# Reading a nanobody interface through its mutants

Target, a nonstructural protein or one domain of it: MKNCVFTLYNNLSCRYGDVMSYPTEGFAQKVLSVQLPKMNMDLSEYELCRIGEIDVQTGLIEPCPVKRIPWNSIQPLEQKAE

Starting nanobody (VHH): QVQLQESGGGLVQAGGSLRLSCAASGTLSNILGRGWYRQAPGKEREFVATILDDGDTKYADSVKGRFTISRDNAKNTVYLQMNSLKPEDTAVYYCAVSKESGYSSFGFRSYWGQGTQVTVSS

Backbone model:
Amino acid sequence: MKNCVFTLYNNLSCRYGDVMSYPTEGFAQKVLSVQLPKMNMDLSEYELCRIGEIDVQTGLIEPCPVKRIPWNSIQPLEQKAE
Amino acid sequence: QVQLQESGGGLVQAGGSLRLSCAASGTLSNILGRGWYRQAPGKEREFVATILDDGDTKYADSVKGRFTISRDNAKNTVYLQMNSLKPEDTAVYYCAVSKESGYSSFGFRSYWGQGTQVTVSS
Repeated sequence: MKNCVFTLYNNLSCRYGDVMSYPTEGFAQKVLSVQLPKMNMDLSEYELCRIGEIDVQTGLIEPCPVKRIPWNSIQPLEQKAE
Repeated sequence: QVQLQESGGGLVQAGGSLRLSCAASGTLSNILGRGWYRQAPGKEREFVATILDDGDTKYADSVKGRFTISRDNAKNTVYLQMNSLKPEDTAVYYCAVSKESGYSSFGFRSYWGQGTQVTVSS
């Protein structure tokens, strides 16, 4: 069983941040899109990047080319804003 | 810890120019980058330009060739020279600073100004 490995990219500093893992890209998008604003981190400052996979049984990490995951590729509209 | 104050916004005709300034004060060590974001009404805030600690610059594609970021380290001030302005450049422009952090904020710490309005009439 493998989890995806992620980091955030900051366009202002042109740097990648801490490494984290989640089961899927969609899970990471959903969790981080809620968590970052709660930490006063504006989503527009960061890009979510997938950088590899980790085997959760062996702990082996396989890198992949950096893949940018747009924040708005999950359901971007909450039509119940009214 | 870091206070940012933008200035230089205003109303300008299309094709015109403006120069924005961002003065920084407070604890200014370990700055990785300083730059500008903008937010038009009804849109998400978007990256405009940054100048890194080593002097390298980066621009959004929409402003390349028209905007120039620069700094005066003695004054702790970053400038955005905006030329050939278009109505689509109309937005609130925010100054921002990114510092290195080892905290649970995923390795980032950022500070934002309150913004300055730029309005480009057609």

Residues are numbered sequentially along each chain, not by an antibody scheme. All structures and binding changes here come from computation, and none has been measured.

The site has a hydrophobic patch formed by target L8, M20, L32, L36, M39 and M41. The binder's CDR3 places F106 there and F108 nearby, against target L8, N10, R15, Y16, G17 and Y46. The backbone of binder F106 and G107 hydrogen-bonds to target D18.

The target's N11–S13 loop and adjoining C14 and R15 meet binder L32 in CDR1, T50, L52 and K58 in CDR2, and framework Y37 and F47. At an acidic edge, target D42 forms a salt bridge with binder R45, and target E45 hydrogen-bonds to binder S110.

Every mutation is in the binder. Each mutant is built on and compared with the baseline, the best design so far, which is initially the starting nanobody.

## Mutant 1

What does L52Q + V97W + S105L do to the starting design?

Prediction: The modelled interaction gets weaker. Binder L52 lies against target S13 and C14, whereas the more polar Q52 keeps only C14. Binder L105 gains packing with target M39, but W97, despite its bulk, still only grazes target L12. Hydrogen bonds from binder K58 to target N11 and binder S98 to target N10 disappear, which may outweigh the gain.

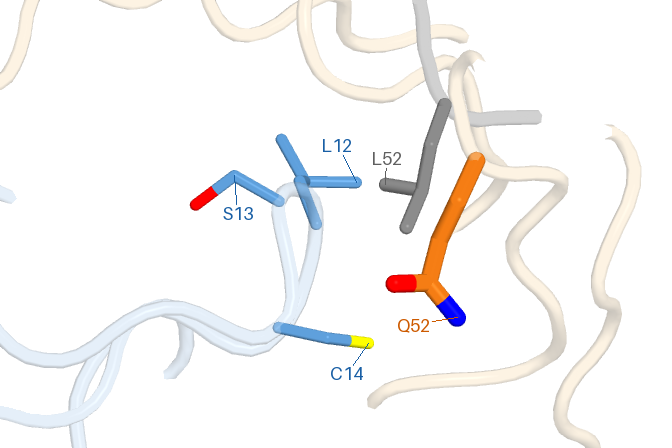
L52Q near target L12, S13 and C14, with the old side chain gray, the new one orange and target residues blue. These views use one predicted model apiece and draw its polar contacts as dashes; the discussion ignores those that don't recur across predictions.

## Mutant 2

How does G33R + S98H + F108I compare with the baseline?

Prediction: Predicted affinity is much lower, and the binder cannot be placed reliably. Binder G33 and S98 both sit by target L12, where larger side chains might crowd the loop. Isoleucine also lacks the flat ring that binder F108 lays against target R15–G17 and Y46.

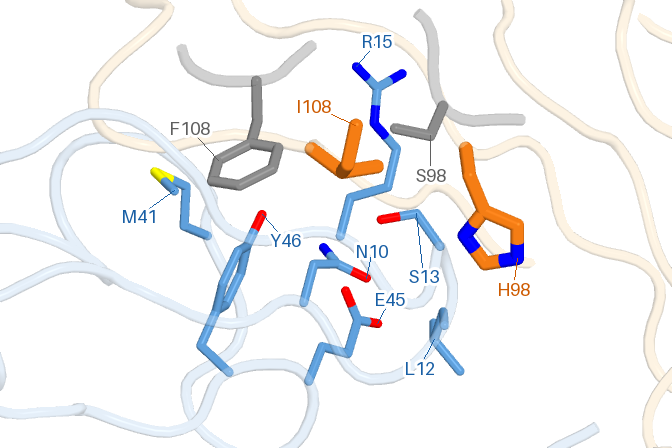
F108I and S98H with target N10, L12, R15 and Y46.

## Mutant 3

What follows from G33H + V97I + G107N?

Prediction: The modelled interface deteriorates sharply, leaving no trustworthy pose. Binder G33 skims target L12 and S13, V97 skims target L12, and G107 bonds to target D18 through its backbone. Glycine fits spaces and backbone angles that other residues cannot, so either glycine replacement could be costly.

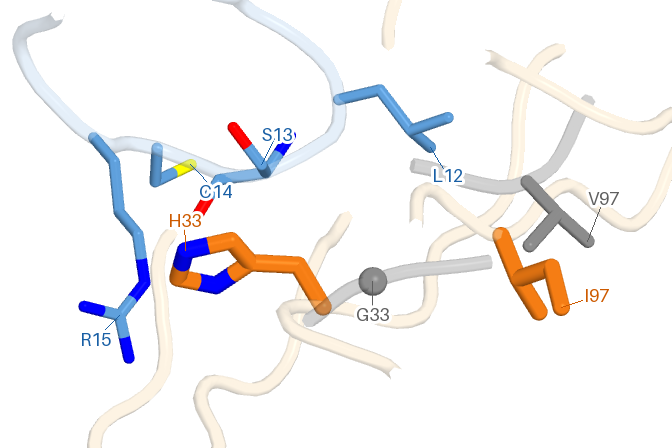
G33H and V97I beside target L12–R15.

## Mutant 4

What is the effect of K58Y + F106L + F108L?

Prediction: Predicted affinity is lower, and the binding mode is uncertain. Leucines keep binder positions 106 and 108 hydrophobic but offer less surface than the rings they replace. K58Y also removes the lysine that hydrogen-bonds to target N11, so the cause cannot be narrowed down.

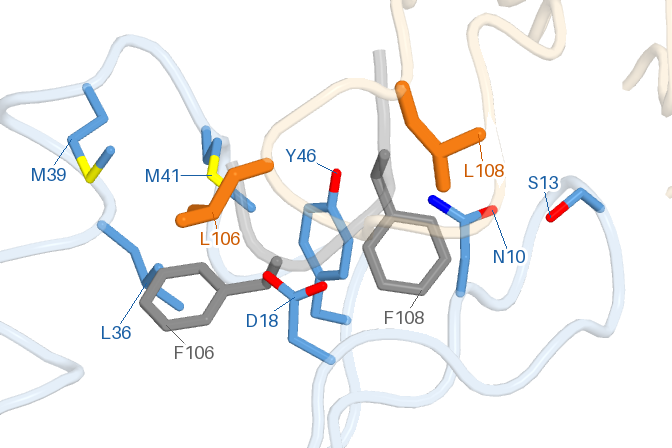
F106L and F108L among target N10, D18, L36, M39 and Y46.

## Mutant 5

How does the binder fare with L52I + V97T + S98V?

Prediction: The modelled interaction gets stronger, and this mutant becomes the baseline. Binder V98 trades serine's hydrogen bond to target N10 for packing against target N10, L12 and S13, suggesting that a compact nonpolar group suits this spot. Binder I52 retains target S13 and C14, while T97 makes no lasting contact.

Elsewhere, binder D53 gains a salt bridge with target R15, binder Y37 shifts from target E45 to S44, and binder K58 loses its bond to target N11. No single mutation can take the credit.

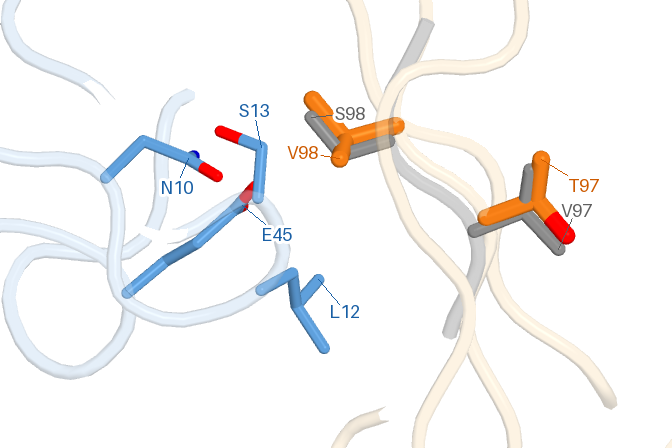
S98V and V97T with target N10, L12, S13 and E45.

## Mutant 6

What happens when T50I + A96Y + S105I is added?

Prediction: The modelled interaction becomes far weaker, with no dependable pose. Binder T50 hydrogen-bonds to the backbone of target L12, which isoleucine's side chain cannot do. Binder A96 packs on that same leucine, where tyrosine may be too large. The effect of S105I, beside target M41, is unclear.

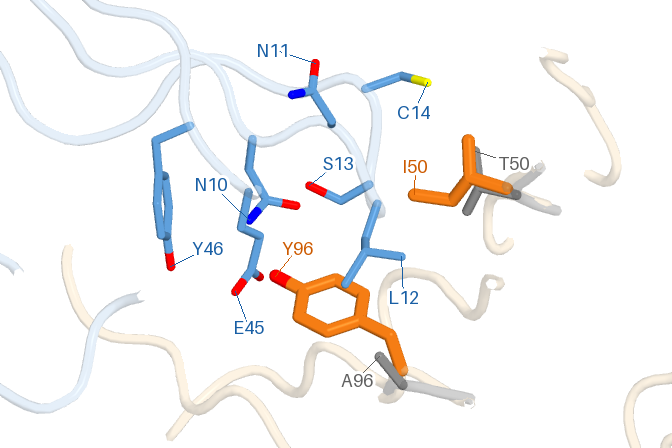
T50I and A96Y near target N10–C14, with the mutant laid onto the baseline's pose.

## Mutant 7

Where does G35Q + S105D + F106I leave the design?

Prediction: Predicted affinity falls steeply, and no convincing complex forms. Binder F106 gives up its ring in the hydrophobic patch, and D105 brings a charge to a position that packs on target M41. G35Q adds bulk beside target L12. Any of these could contribute.

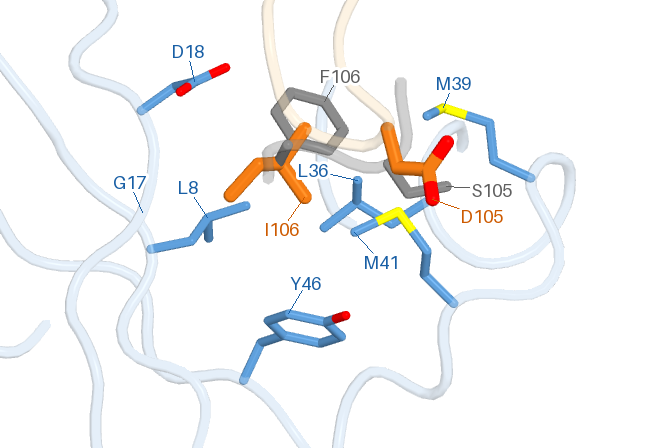
F106I and S105D with target L8, D18, L36, M39 and M41.

## Mutant 8

What comes of I31V + G33A + R109S?

Prediction: The modelled interface improves, so these mutations join the baseline. Binder G33 only brushes target L12 and S13, while A33 packs against both. Given the arginine and histidine mutants, there may be room for a methyl group and little more. Binder positions 31 and 109 have no steady contact before or after, though indirect effects remain possible.

Binder Y37 leaves target S44 to pack on E45 and hydrogen-bond to N11. Binder R45 adds packing with target D42, while binder A96 eases away from target L12.

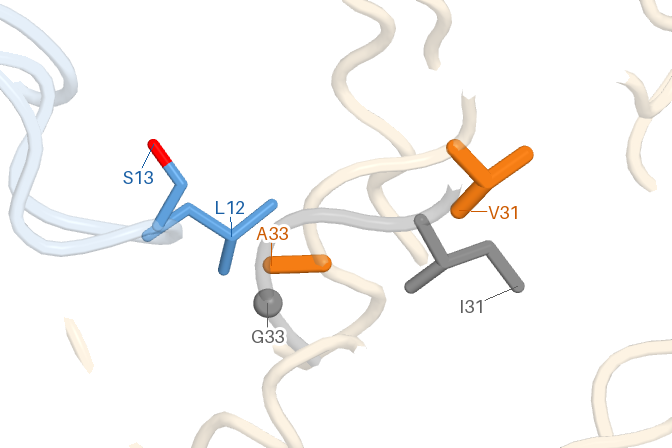
G33A and I31V with target L12 and S13.

## Mutant 9

How does L32I + G35P + D53E + S104V affect binding?

Prediction: Predicted affinity is far lower, and the pose is unreliable. Binder L32 and D53 both engage target R15, by packing and a salt bridge respectively, and even similar replacements change shape or reach. Proline could distort the binder backbone beside target L12. Binder S104 has only glancing contact with target D18 and M39.

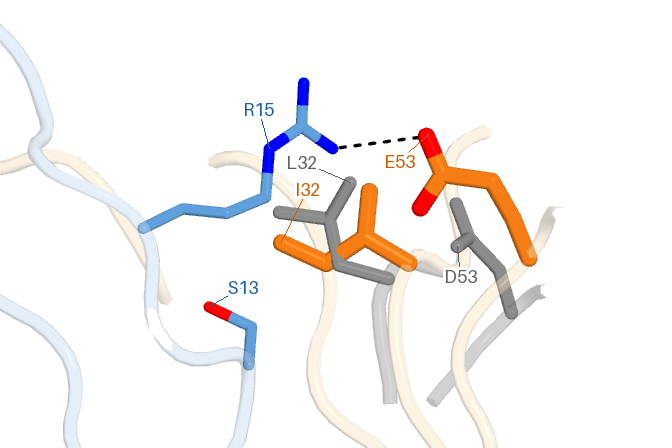
L32I and D53E beside target S13 and R15.

## Mutant 10

What does L32I + R34K + F108M + S110T change?

Prediction: The modelled interface deteriorates greatly. Binder F108 covers target N10, R15, Y16, G17 and Y46, but M108 keeps only N10. Binder S110 has by now engaged target N40, M41, E45 and Y46, of which T110 keeps only E45.

Binder I32 still packs on target S13 and R15, and K34 loses only a faint touch on target L12. The CDR3 losses therefore look the likelier cause: flexible methionine seems a poor stand-in for a flat ring.

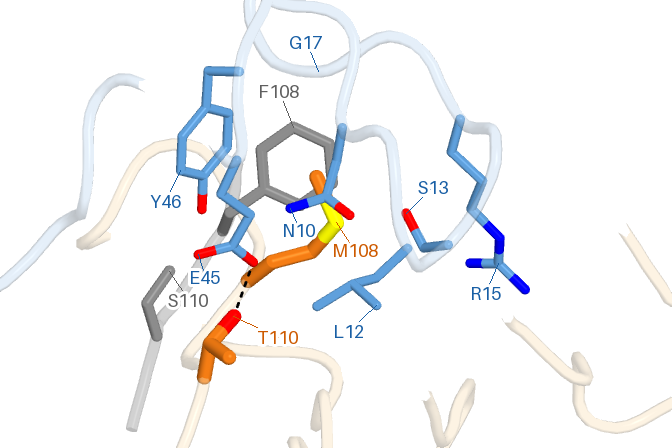
F108M and S110T with target N10, R15, G17, E45 and Y46.

## Mutant 11

What is the result of T50A + F106Y + S110K?

Prediction: The modelled interaction is much weaker, and no pose is credible. Binder A50 lacks a hydroxyl to bond with the backbone of target L12, while Y106 would bring one into a largely nonpolar patch. Binder K110 might complement target E45 in charge, but is much longer than the serine that fits there.

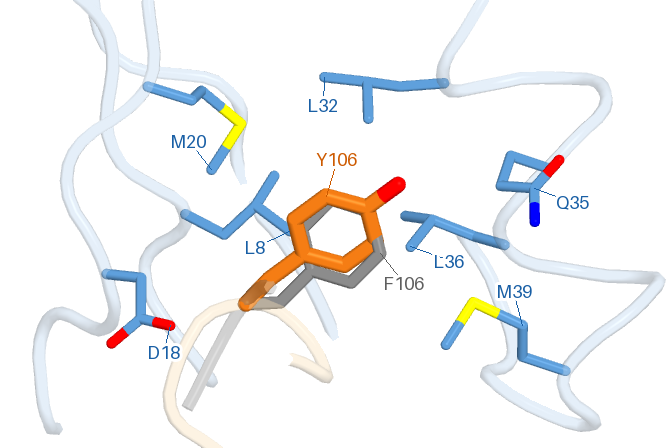
F106Y among target L8, M20, L32, L36 and M39.

## Mutant 12

How does the interface respond to D53E + T97Y + G107Y?

Prediction: It deteriorates markedly in the model. Binder E53 keeps its charge yet loses the salt bridge to target R15, suggesting that length matters too. Binder Y107 packs on target D18 in place of glycine's backbone hydrogen bond, and Y97 still scarcely reaches target L12. Binder Y37 also loses its bond to target N11, and a new bond from binder K58 to target Y9 apparently does not compensate.

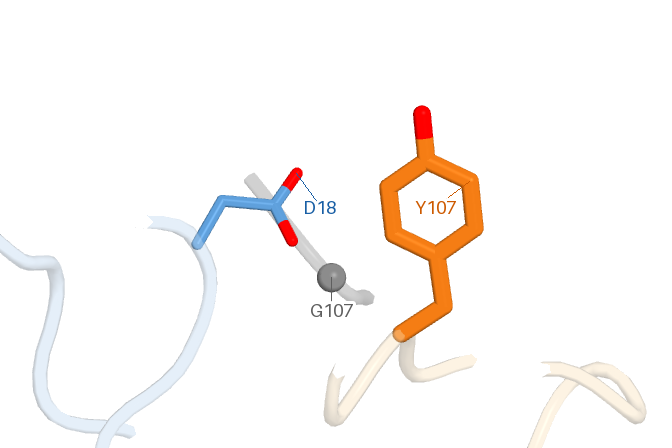
G107Y beside target D18.

## Mutant 13

What should we expect from D53Q + A96M + F106L?

Prediction: Much lower predicted affinity, with the binder's placement unresolved. Neutral binder Q53 cannot form a salt bridge with target R15, L106 offers the hydrophobic patch less surface, and M96 adds bulk near target L12. Their contributions cannot be separated.

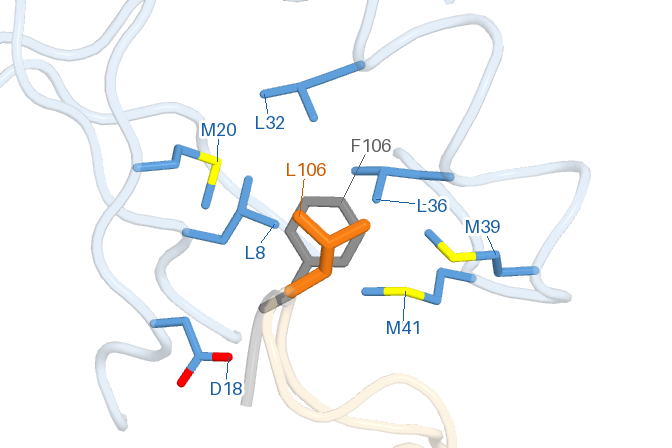
F106L among target L8, M20, L32, L36, M39 and M41.

## Mutant 14

How does V98I + G107T + F108Y + Y111N perform?

Prediction: The modelled interaction weakens severely, and no reliable pose emerges. The first three mutations enlarge binder residues that already meet target N10, L12, D18 or Y46, so crowding is plausible. Binder Y111 only grazes target N40, so its contacts say little about its role.

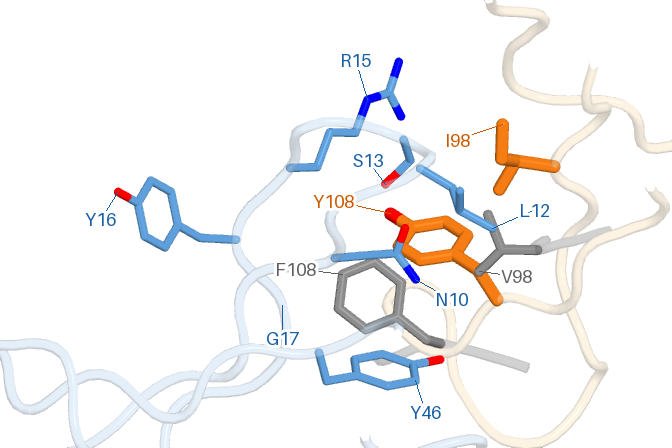
F108Y and V98I with target N10, L12, R15 and Y46.

## Mutant 15

What happens with L32D + F106W + G107S + F108Y?

Prediction: Predicted affinity drops a long way. Binder W106 contacts target D18, M39 and M41 but loses target L8, M20, L32, Q35 and L36, as though the larger ring cannot settle into the patch. Binder Y108 keeps target N10 and bonds to S13, but leaves target R15–G17 and Y46.

Binder S107 loses the bond to target D18. Binder D32 loses leucine's packing on target S13 and R15 and forms no salt bridge, so opposite charge alone does not ensure a pairing.

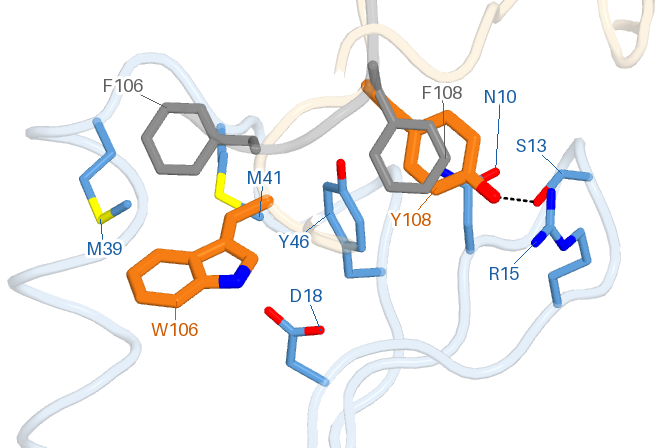
F106W and F108Y with target N10, S13, D18, M39 and Y46, the old binder laid onto the new pose.

## Mutant 16

What does the model make of L32D + I52D + F106Y + S110R?

Prediction: The modelled interface gets far worse, with no settled pose. Aspartates replace binder side chains that pack along target S13–R15, and burying charges is generally costly. Binder F106 again gains a hydroxyl, while R110 may be too long for the space by target E45 and Y46.

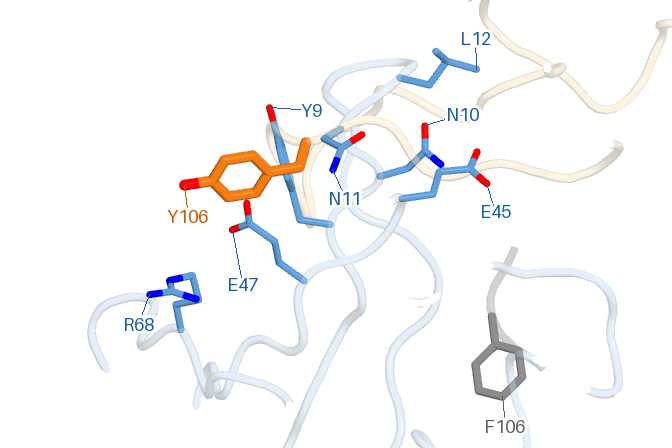
F106Y with target Y9–L12, E45, E47 and R68, the mutant laid onto the baseline's pose.

## Mutant 17

How does G35V + K58F + F106L + F108V compare?

Prediction: Predicted affinity is greatly reduced, and the pose is in doubt. Both of the binder's CDR3 phenylalanines shrink, probably leaving their target surfaces poorly covered. Binder V35 may crowd target L12, and the effect of F58, replacing a lysine against target C14, is unknown.

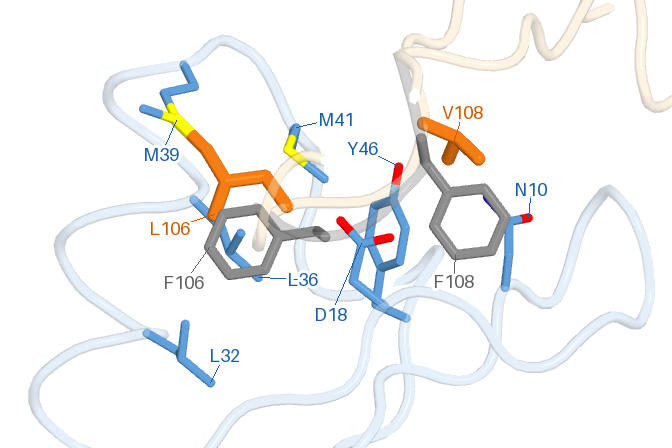
F106L and F108V with target N10, L32, L36, M39 and Y46.

## Mutant 18

What is the outcome of R34M + I52L + G102S + S105P?

Prediction: Predicted affinity is higher, and this mutant becomes the baseline. Binder S105 has no steady contact at this stage, whereas P105 packs on target M39. Proline may also stiffen the loop just before binder F106. Leucine at 105 reaches the same methionine in mutant 1, which is predicted to bind more weakly, so that contact alone does not guarantee a gain.

Binder L52, restored, packs on target S13 where I52 lay on C14. Binder M34 grazes target L12 as arginine does, and S102 makes no lasting contact. The gain belongs to the set.

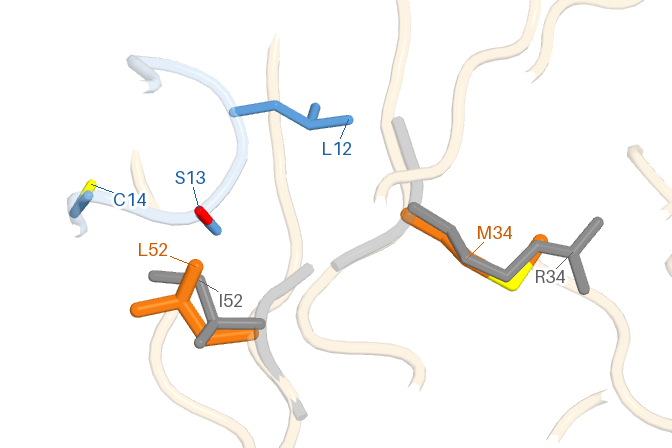
I52L and R34M beside target L12, S13 and C14.

## The resulting design

The best design is mutant 18: QVQLQESGGGLVQAGGSLRLSCAASGTLSNVLAMGWYRQAPGKEREFVATILDDGDTKYADSVKGRFTISRDNAKNTVYLQMNSLKPEDTAVYYCATVKESSYSPFGFSSYWGQGTQVTVSS

It differs from the start by I31V + G33A + R34M + V97T + S98V + G102S + S105P + R109S. Its predicted affinity is much higher, and its interface is modelled with confidence.

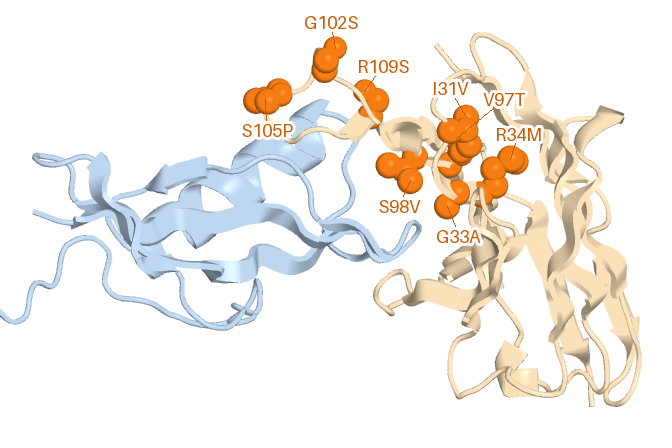
The whole final complex, target pale blue and binder pale orange, with side chains that differ from the start as orange spheres.

## What this target wants

Mutations always come in groups here, so these preferences are inferences. Above all, the predictions favor phenylalanine at binder 106, in the hydrophobic patch, and at binder 108, against target R15–G17 and Y46, with glycine between them. Every mutant that alters one of these three fares worse in the model.

Around target L12 and S13, they favor compact binder residues: A33, G35, V98, and T50 with its hydrogen bond to the target backbone. Leucine or isoleucine suits binder 52, and proline suits binder 105, beside target M39.

Target R15 is best served by binder L32 for packing and D53 for a salt bridge. At the acidic edge, the predictions favor keeping binder R45 against target D42 and a small S110 bonded to target E45 and Y46, with framework Y37 and W112 packing alongside.

They argue against bulk beside target L12, aspartate in place of the binder's packing residues, longer side chains at binder 53 or 110, and even close substitutes for either phenylalanine.